A minibinder against a plasmid stabilization protein

The surface that this 81-residue binder covers on a plasmid stabilization protein from Hyphomicrobiales runs from a charged helix, across a loop of nonpolar and aromatic side chains, to an arginine-bearing strand. All structures and binding effects described here are computed, and none comes from experiment.

Target sequence: MIVVLTNEAKADLERIGDFIAADNPRRAETFIAELLDRCLRLAEMPQAYPLIPRYEQSGIRRRPYENYLVFYRVTQTRVEILHILNGAQDYESILFPQS

Starting binder sequence: MTREEKGEELHELMKPLYKRRLITFGQYYDDDDESIASVTVRLSDGSTRTLRYEVSLNDDPMETFVDHYEEVAELLKEALQ

The two are predicted to dock like this:
């Protein structure tokens, strides 16, 4: 089973890295590597992390890491990383933009 | 043992159980953004055992299992027998 990042998730990683690099470029590099490692390791036990509360039917799961949440979906063949967002932001509006 | 080493060991114990469909994970949520993280294993005698721990909504339940490393590791090792 492979892990694929969407364009949105790649943009999220770039934004997170740029935010950290403003104060600590070395930490930005190591933190992005840590996040990527956590994304890749989801393929080992894809269903170990829970579905989003109140949006379980979406099939989207969330894996916390530090102040961030990795949002992903599991198909028969892959783990799709949909977004990586700060847990304090209104990520539901980003993931479910129906309003 | 460091916290990181405990986490890696728990992960390595869980992987074979996961592949054999002998372990499942759950999380309940309540009204105050608190939740209960659970891990359930099937033992060789066909019985199941579940460990449950409080976890905050945005905390990683795997880190909660590391906080309880001795209890969790003992159960996983028993399930692998």
């Amino acid at each position: 089973m492979i892990v694929v990042l969407t364009n949105e998730a790649k943009a999220d990683l770039e934004r997170i890295g740029d935010f950290i690099a403003a104060d600590n470029p070395r930490r930005a590099e190591t933190f992005i590597a840590e996040l990527l490692d956590r994304c890749l390791r989801l393929a080992e036990m894809p269903q170990a992390y829970p579905l989003i509360p109140r949006y379980e039917q979406s099939g989207i799961r969330r894996r916390p890491y530090e102040n961030y949440l990795v949002f992903y979906r599991v198909t028969q063949t892959r783990v799709e990383i949909l977004h990586i967002l700060n847990g304090a932001q209104d990520y539901e509006s980003i993931l479910f933009p129906q309003s | 043992m460091t916290r990181e080493e405990k986490g890696e060991e728990l992960h390595e114990l869980m992987k074979p159980l996961y592949k054999r469909r002998l372990i499942t994970f759950g999380q309940y949520y309540d009204d105050d953004d608190e939740s209960i993280a659970s891990v359930t294993v099937r033992l060789s005698d066909g019985s199941t055992r579940t460990l449950r721990y409080e976890v905050s909504l945005n905390d990683d339940p795997m880190e909660t299992f590391v906080d309880h490393y001795e209890e969790v590791a003992e159960l996983l090792k028993e399930a692998l027998q």

The binder's first helix lies against target Arg41, Glu44 and Met45. Its first strand follows the target loop toward Pro53, while a binder loop and the start of the second helix meet target Tyr49, Arg62 and Arg63. Each round mutates the reference, the best binder so far, and is judged against it.

Round 1, H11N/K15H/M62F, brings a large predicted loss. In the reference, binder His11 hydrogen-bonds to target Glu44, Lys15 rests against that same glutamate, and binder Met62 touches target Tyr49. The shorter helix side chains may not reach their partner, but the variant has no reliable pose to show this.

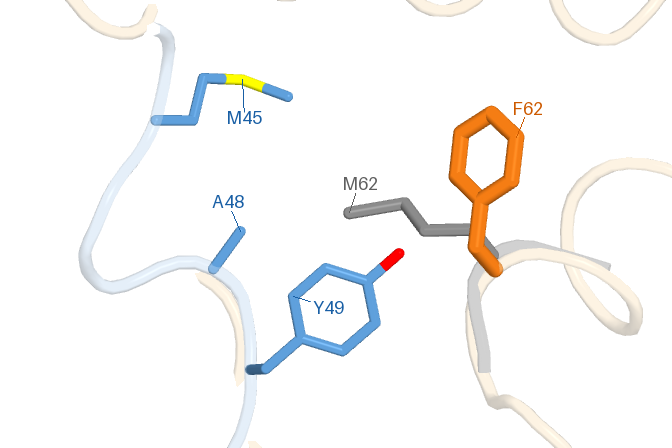
M62F overlaid on the reference pose near target Met45, Ala48 and Tyr49, with the old side chain gray, the new one orange and target residues blue. Only one of the repeated predictions is pictured each time, with dashes for its possible hydrogen bonds; the text follows the consensus of the predictions, so the two can differ.

With Q27S/D33G/L57M in round 2, the modelled interface deteriorates sharply. Serine shortens binder Gln27, which lies on target Pro50, and methionine replaces the loop leucine beside target Arg62. Binder Asp33 has no lasting contact, though glycine could loosen its strand. The variant's placement is uncertain, as is the cause.

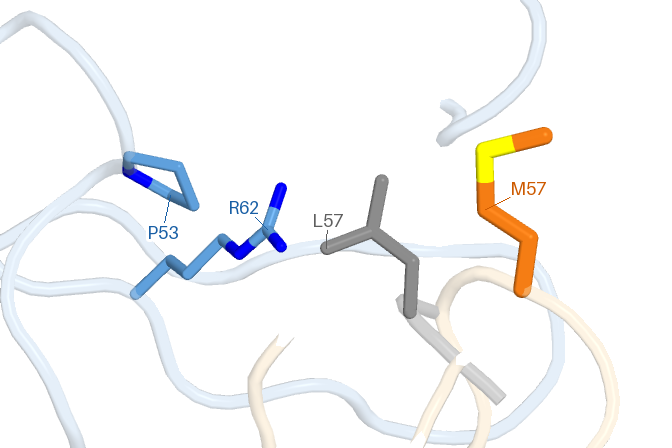
L57M beside target Pro53 and Arg62.

In round 3, E8V/D59Q decreases predicted affinity. The salt bridge from binder Glu8 to target Arg41 disappears, and valine finds no steady partner. Binder position 59 only grazes target Pro64 before and after, so the missing charge pair is the likelier explanation.

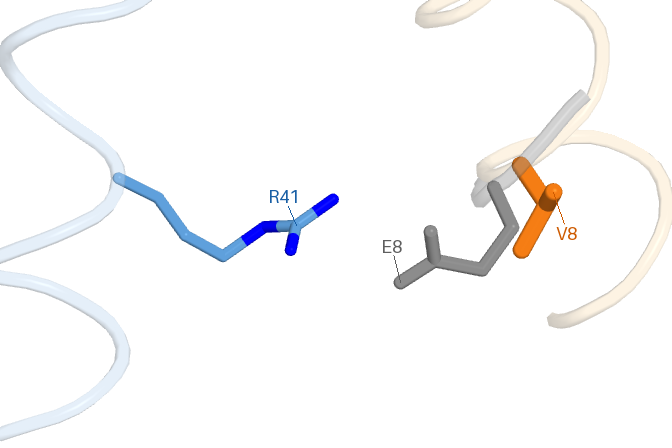
E8V opposite target Arg41.

Round 4 introduces E8L/Y18F/P61V and is predicted to destabilize the complex greatly, leaving no dependable pose. Binder Tyr18 lies against target Met45 and Pro46 and hydrogen-bonds to the backbone of Gln47. Phenylalanine keeps the ring without the hydroxyl. Leucine also removes the charge at binder position 8, and valine replaces the rigid proline on target Tyr49.

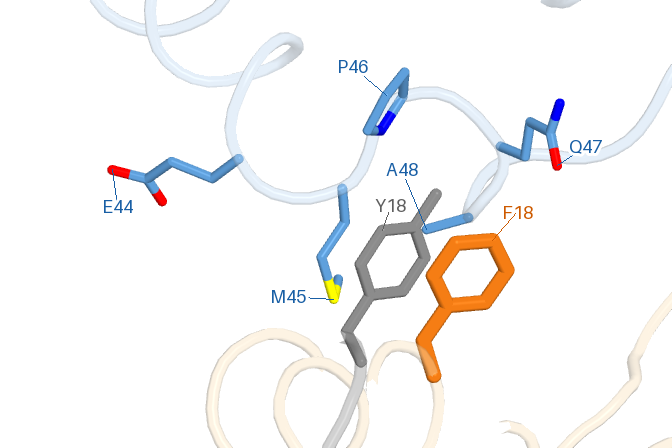
Y18F near target Met45, Pro46 and Gln47.

A large predicted loss follows E8S/Y18L/D59M in round 5. Leucine offers the target loop neither an aromatic face nor a hydroxyl, and serine cannot form a salt bridge with target Arg41. Either could contribute, but the new contacts cannot be established.

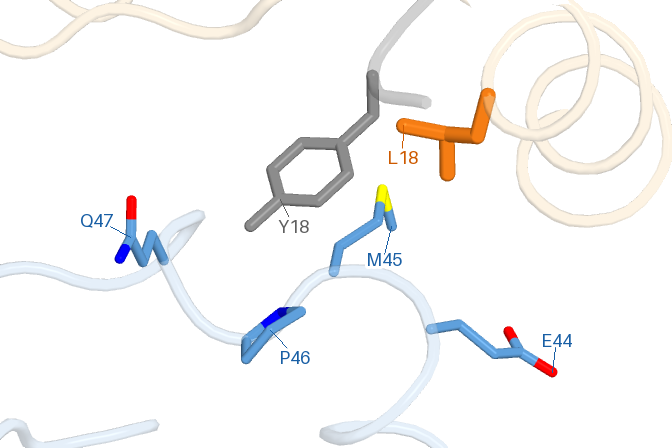
Y18L near target Met45, Pro46 and Gln47.

Predicted affinity falls steeply with Y18E/N58F in round 6. Glutamate puts a charge where the binder's ring covered nonpolar target Met45 and Pro46, and phenylalanine cannot reproduce the hydrogen bond from binder Asn58 to target Arg62. The binder no longer settles into a convincing position.

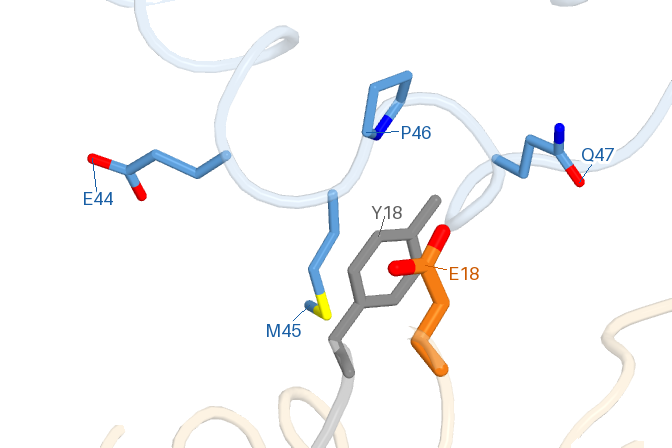
Y18E near target Glu44, Met45 and Pro46.

Round 7 combines E8D/H11A/L57R, and the modelled interface deteriorates severely. Aspartate shortens the binder's reach toward target Arg41, alanine gives up the hydrogen bond to target Glu44, and the new arginine may be repelled by target Arg62. Without a trustworthy pose, these remain inferences.

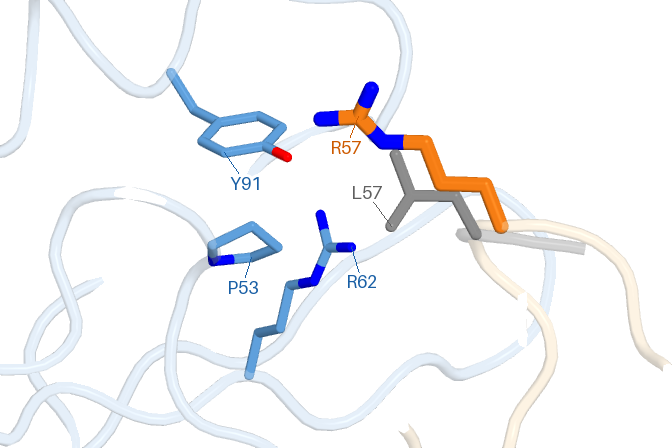
L57R near target Pro53, Arg62 and Tyr91.

H11L/I23L/M62L, in round 8, is predicted to destabilize the complex substantially. Leucine at binder position 11 cannot hydrogen-bond to target Glu44, and at 62 it is more branched than the methionine that fitted against target Tyr49. Binder Ile23 has no regular target partner. The resulting arrangement is unresolved.

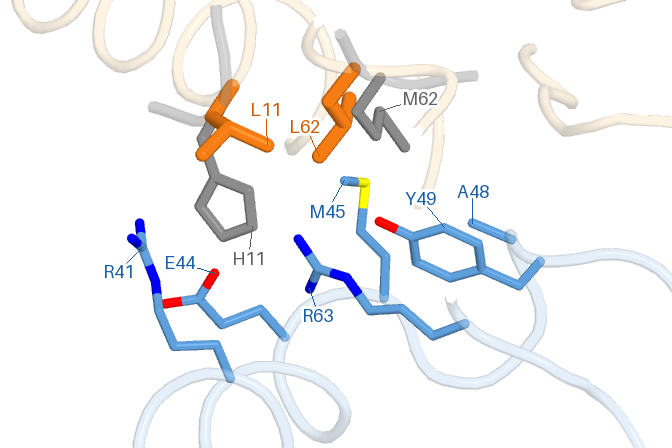
H11L and M62L near target Glu44, Met45 and Tyr49.

For E8D/K15E/Y18S in round 9, the predicted loss is large and the pose doubtful. The binder's first helix now presents an acid to target Glu44 where it had a lysine, which plausibly causes repulsion. It also loses the ring over target Met45 and Pro46.

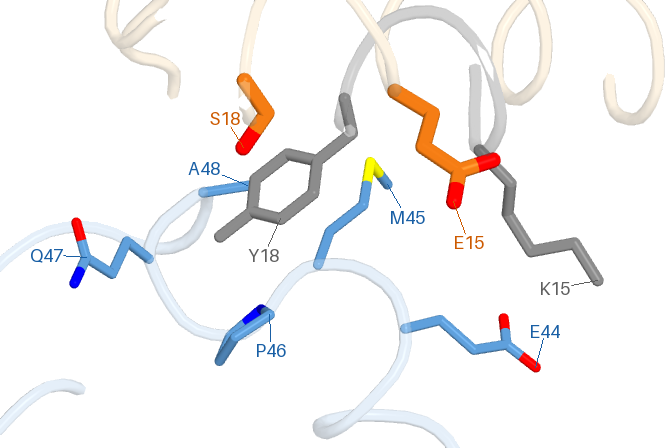
Y18S and K15E near target Glu44, Met45 and Pro46.

In round 10, K15R/D60E strongly decreases predicted affinity, although both charges are preserved. Binder Asp60 forms a salt bridge with target Arg63 while resting against Tyr49 and Pro64, so a longer acid may fit poorly. Arginine likewise changes the shape presented to target Glu44. No credible pose distinguishes these possibilities.

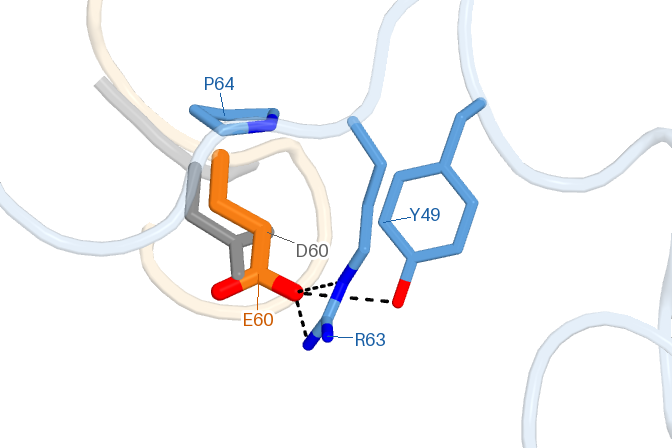
D60E among target Tyr49, Arg63 and Pro64.

The modelled interface deteriorates greatly with R3K/Y18F/L57H in round 11, and its geometry is uncertain. Binder Arg3 makes no persistent contact. The likelier contributors are the missing hydroxyl near target Gln47 and the polar histidine replacing leucine against target Arg62.

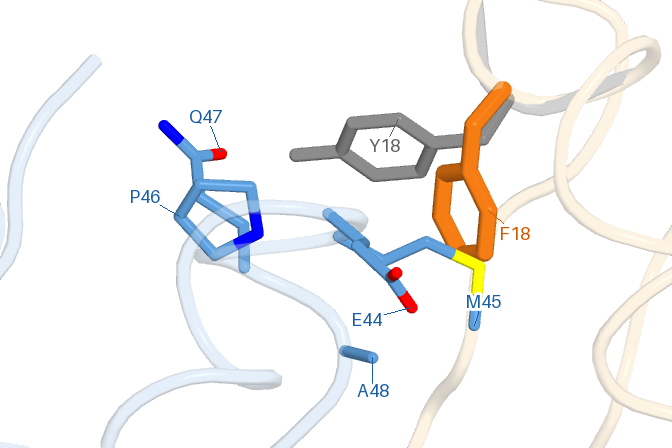
Y18F overlaid on the reference pose near target Met45, Pro46 and Gln47.

Round 12, L57Q/D60R, produces a large predicted loss. Reversing the charge at binder position 60 replaces a salt bridge to target Arg63 with probable repulsion, while glutamine makes position 57 more polar. The variant cannot be placed reliably.

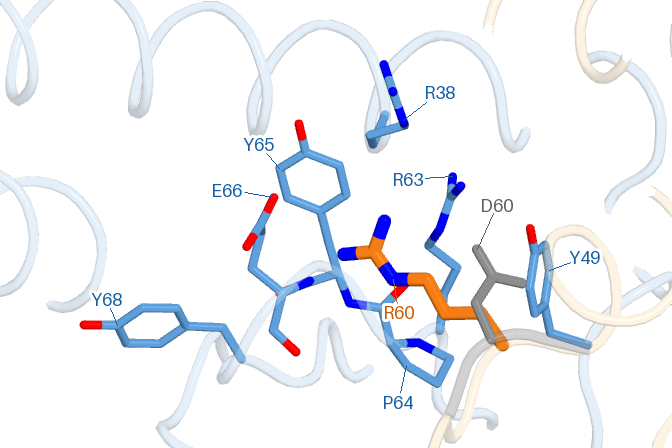
D60R overlaid on the reference pose near target Tyr49, Arg63 and Pro64.

With Y18M/N58D/D59I in round 13, predicted affinity decreases sharply, and no firm pose emerges. An aspartate near target Arg62 looks complementary, but the binder simultaneously loses its neighboring acid at 59 and the tyrosine that bonds to target Gln47. Their separate effects are unknown.

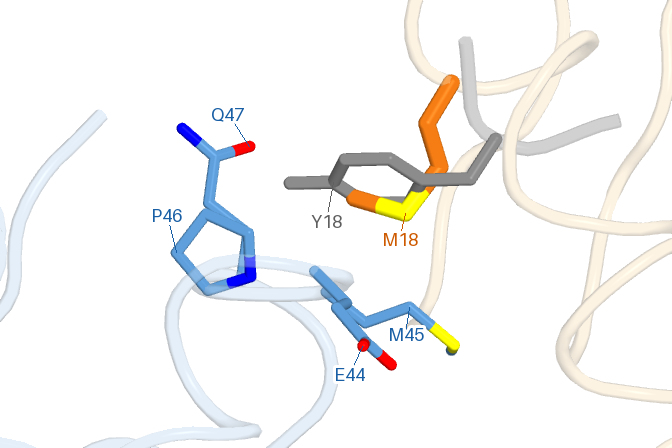
Y18M near target Met45, Pro46 and Gln47.

Round 14 introduces Y29R/L57M/N58M, and the modelled interface improves. Binder Met58 exchanges asparagine's hydrogen bond to target Arg62 for packing against target Asn67, Leu69 and Gly87. Binder Met57 keeps the backbone hydrogen bond and packing with Arg62 and also reaches target Pro53, which binder position 29 no longer holds. The added nonpolar contact probably helps, though no mutation is isolated and L57M also appears in the round 2 loss. This variant becomes the reference.

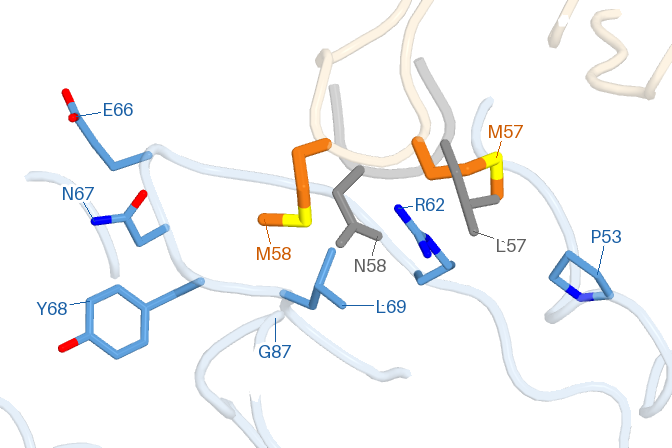
N58M and L57M near target Pro53, Arg62, Asn67, Leu69 and Gly87.

H11Y/S35Q gives a predicted gain in round 15. In the round 14 reference, binder His11 only brushes the target. Tyrosine lies against target Arg41, Glu44 and Met45 and hydrogen-bonds to target Tyr49 and Arg63, while binder Met62 gains contact with Met45. Binder position 35 has no steady partner either way, so the longer, hydroxyl-tipped ring is the probable cause. Both mutations enter the reference.

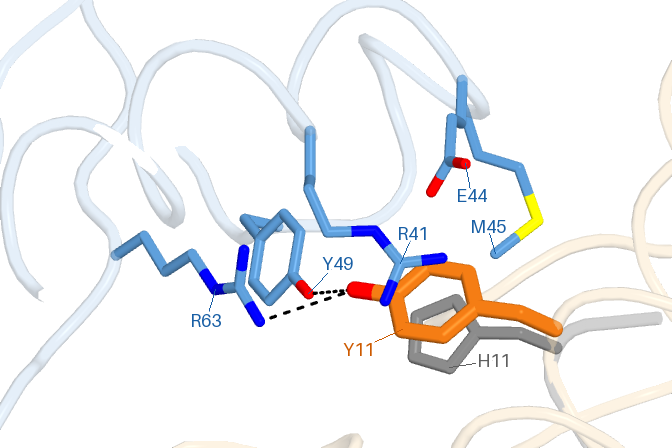
H11Y among target Arg41, Glu44, Met45, Tyr49 and Arg63.

Round 16, K15H/F25W/D60E, is predicted to destabilize the complex severely. Binder Lys15 now forms a salt bridge with target Glu44, which a mostly neutral histidine would replace poorly. Tryptophan may crowd target Met45 and Ala48, where binder Phe25 sits, and the acid facing target Arg63 lengthens. The pose is too uncertain to tell which matters.

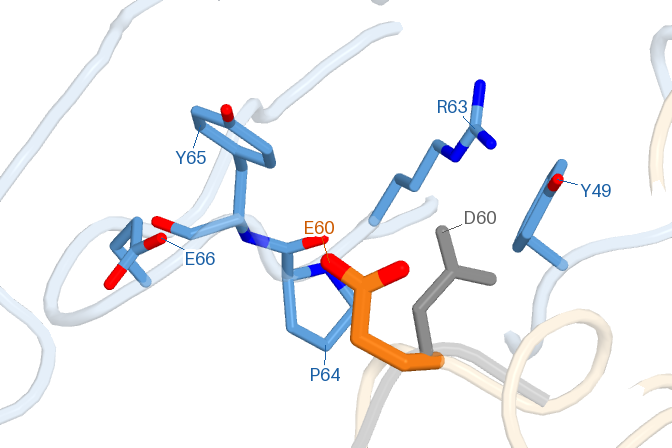
D60E overlaid on the reference pose near target Tyr49, Arg63 and Pro64.

In round 17, Q27S/S56K/M62F causes a large predicted loss. Binder Ser27 still touches target Pro50, Lys56 finds no stable partner, and Phe62 adds target Ala48 to its contacts. Binder Tyr11 trades its hydrogen bond to target Arg63 for bonds to Glu44 and the Arg41 backbone. Binder Met57 loses its backbone bond to target Arg62, and Met58 leaves target Asn67. The bulkier ring may shift the binder, sacrificing loop contacts for local packing.

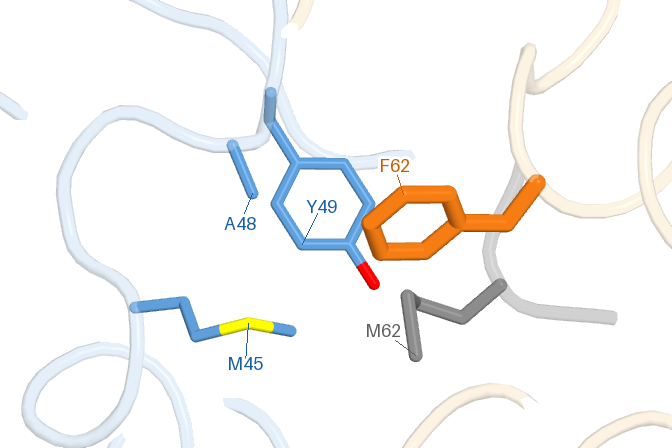
M62F against target Met45, Ala48 and Tyr49.

Predicted affinity drops steeply with Q27S/T50I in round 18, without a reliable pose. Serine offers target Pro50 less surface than glutamine, although it kept that contact in round 17, and binder Thr50 has no consistent target partner. The contacts do not explain so large a change.

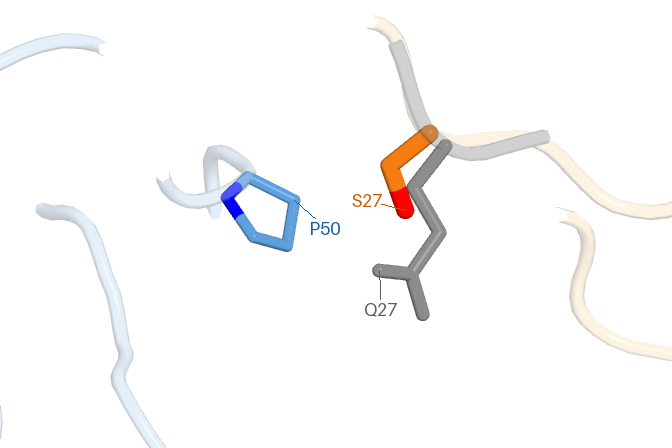
Q27S overlaid on the reference pose beside target Pro50.

The best design is the round 15 reference, Y29R/L57M/N58M/H11Y/S35Q, with a confidently modelled interface and a large predicted gain over the start.

Final binder sequence: MTREEKGEELYELMKPLYKRRLITFGQYRDDDDEQIASVTVRLSDGSTRTLRYEVSMMDDPMETFVDHYEEVAELLKEALQ

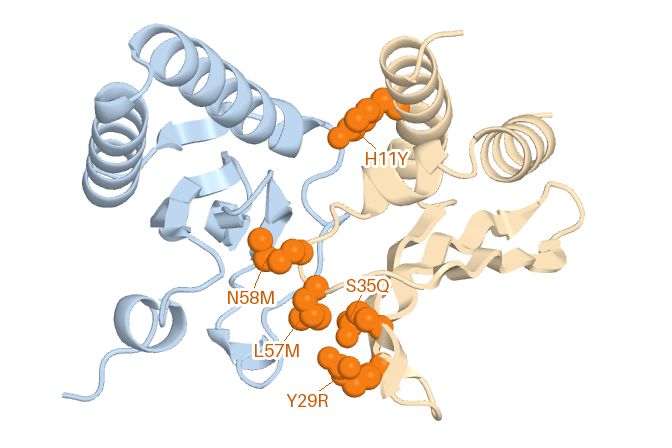
The final complex, with the target pale blue, the binder pale orange and the side chains that differ from the start shown as orange spheres.

The predictions favor a binder that covers target Met45 and its neighbors with nonpolar and aromatic side chains, here Met14, Tyr18, Phe25 and Met62, with binder Pro61 on target Tyr49 and Gln27 on target Pro50. Tyrosine suits binder positions 11 and 18, where it both packs and hydrogen-bonds. Complementary charges border this patch: binder Glu8, Lys15 and Asp60 pair with target Arg41, Glu44 and Arg63, respectively. In the binder loop, the models favor a backbone hydrogen bond from position 57 to target Arg62 and a flexible, nonpolar side chain at 58 against target Asn67, Tyr68, Leu69 and Gly87.

The predictions disfavor removing or reversing those charges, lengthening the acid at binder position 60, replacing Tyr18, shortening Gln27 or substituting Met62. Because every round changes several residues together, these preferences describe combinations more securely than any single mutation.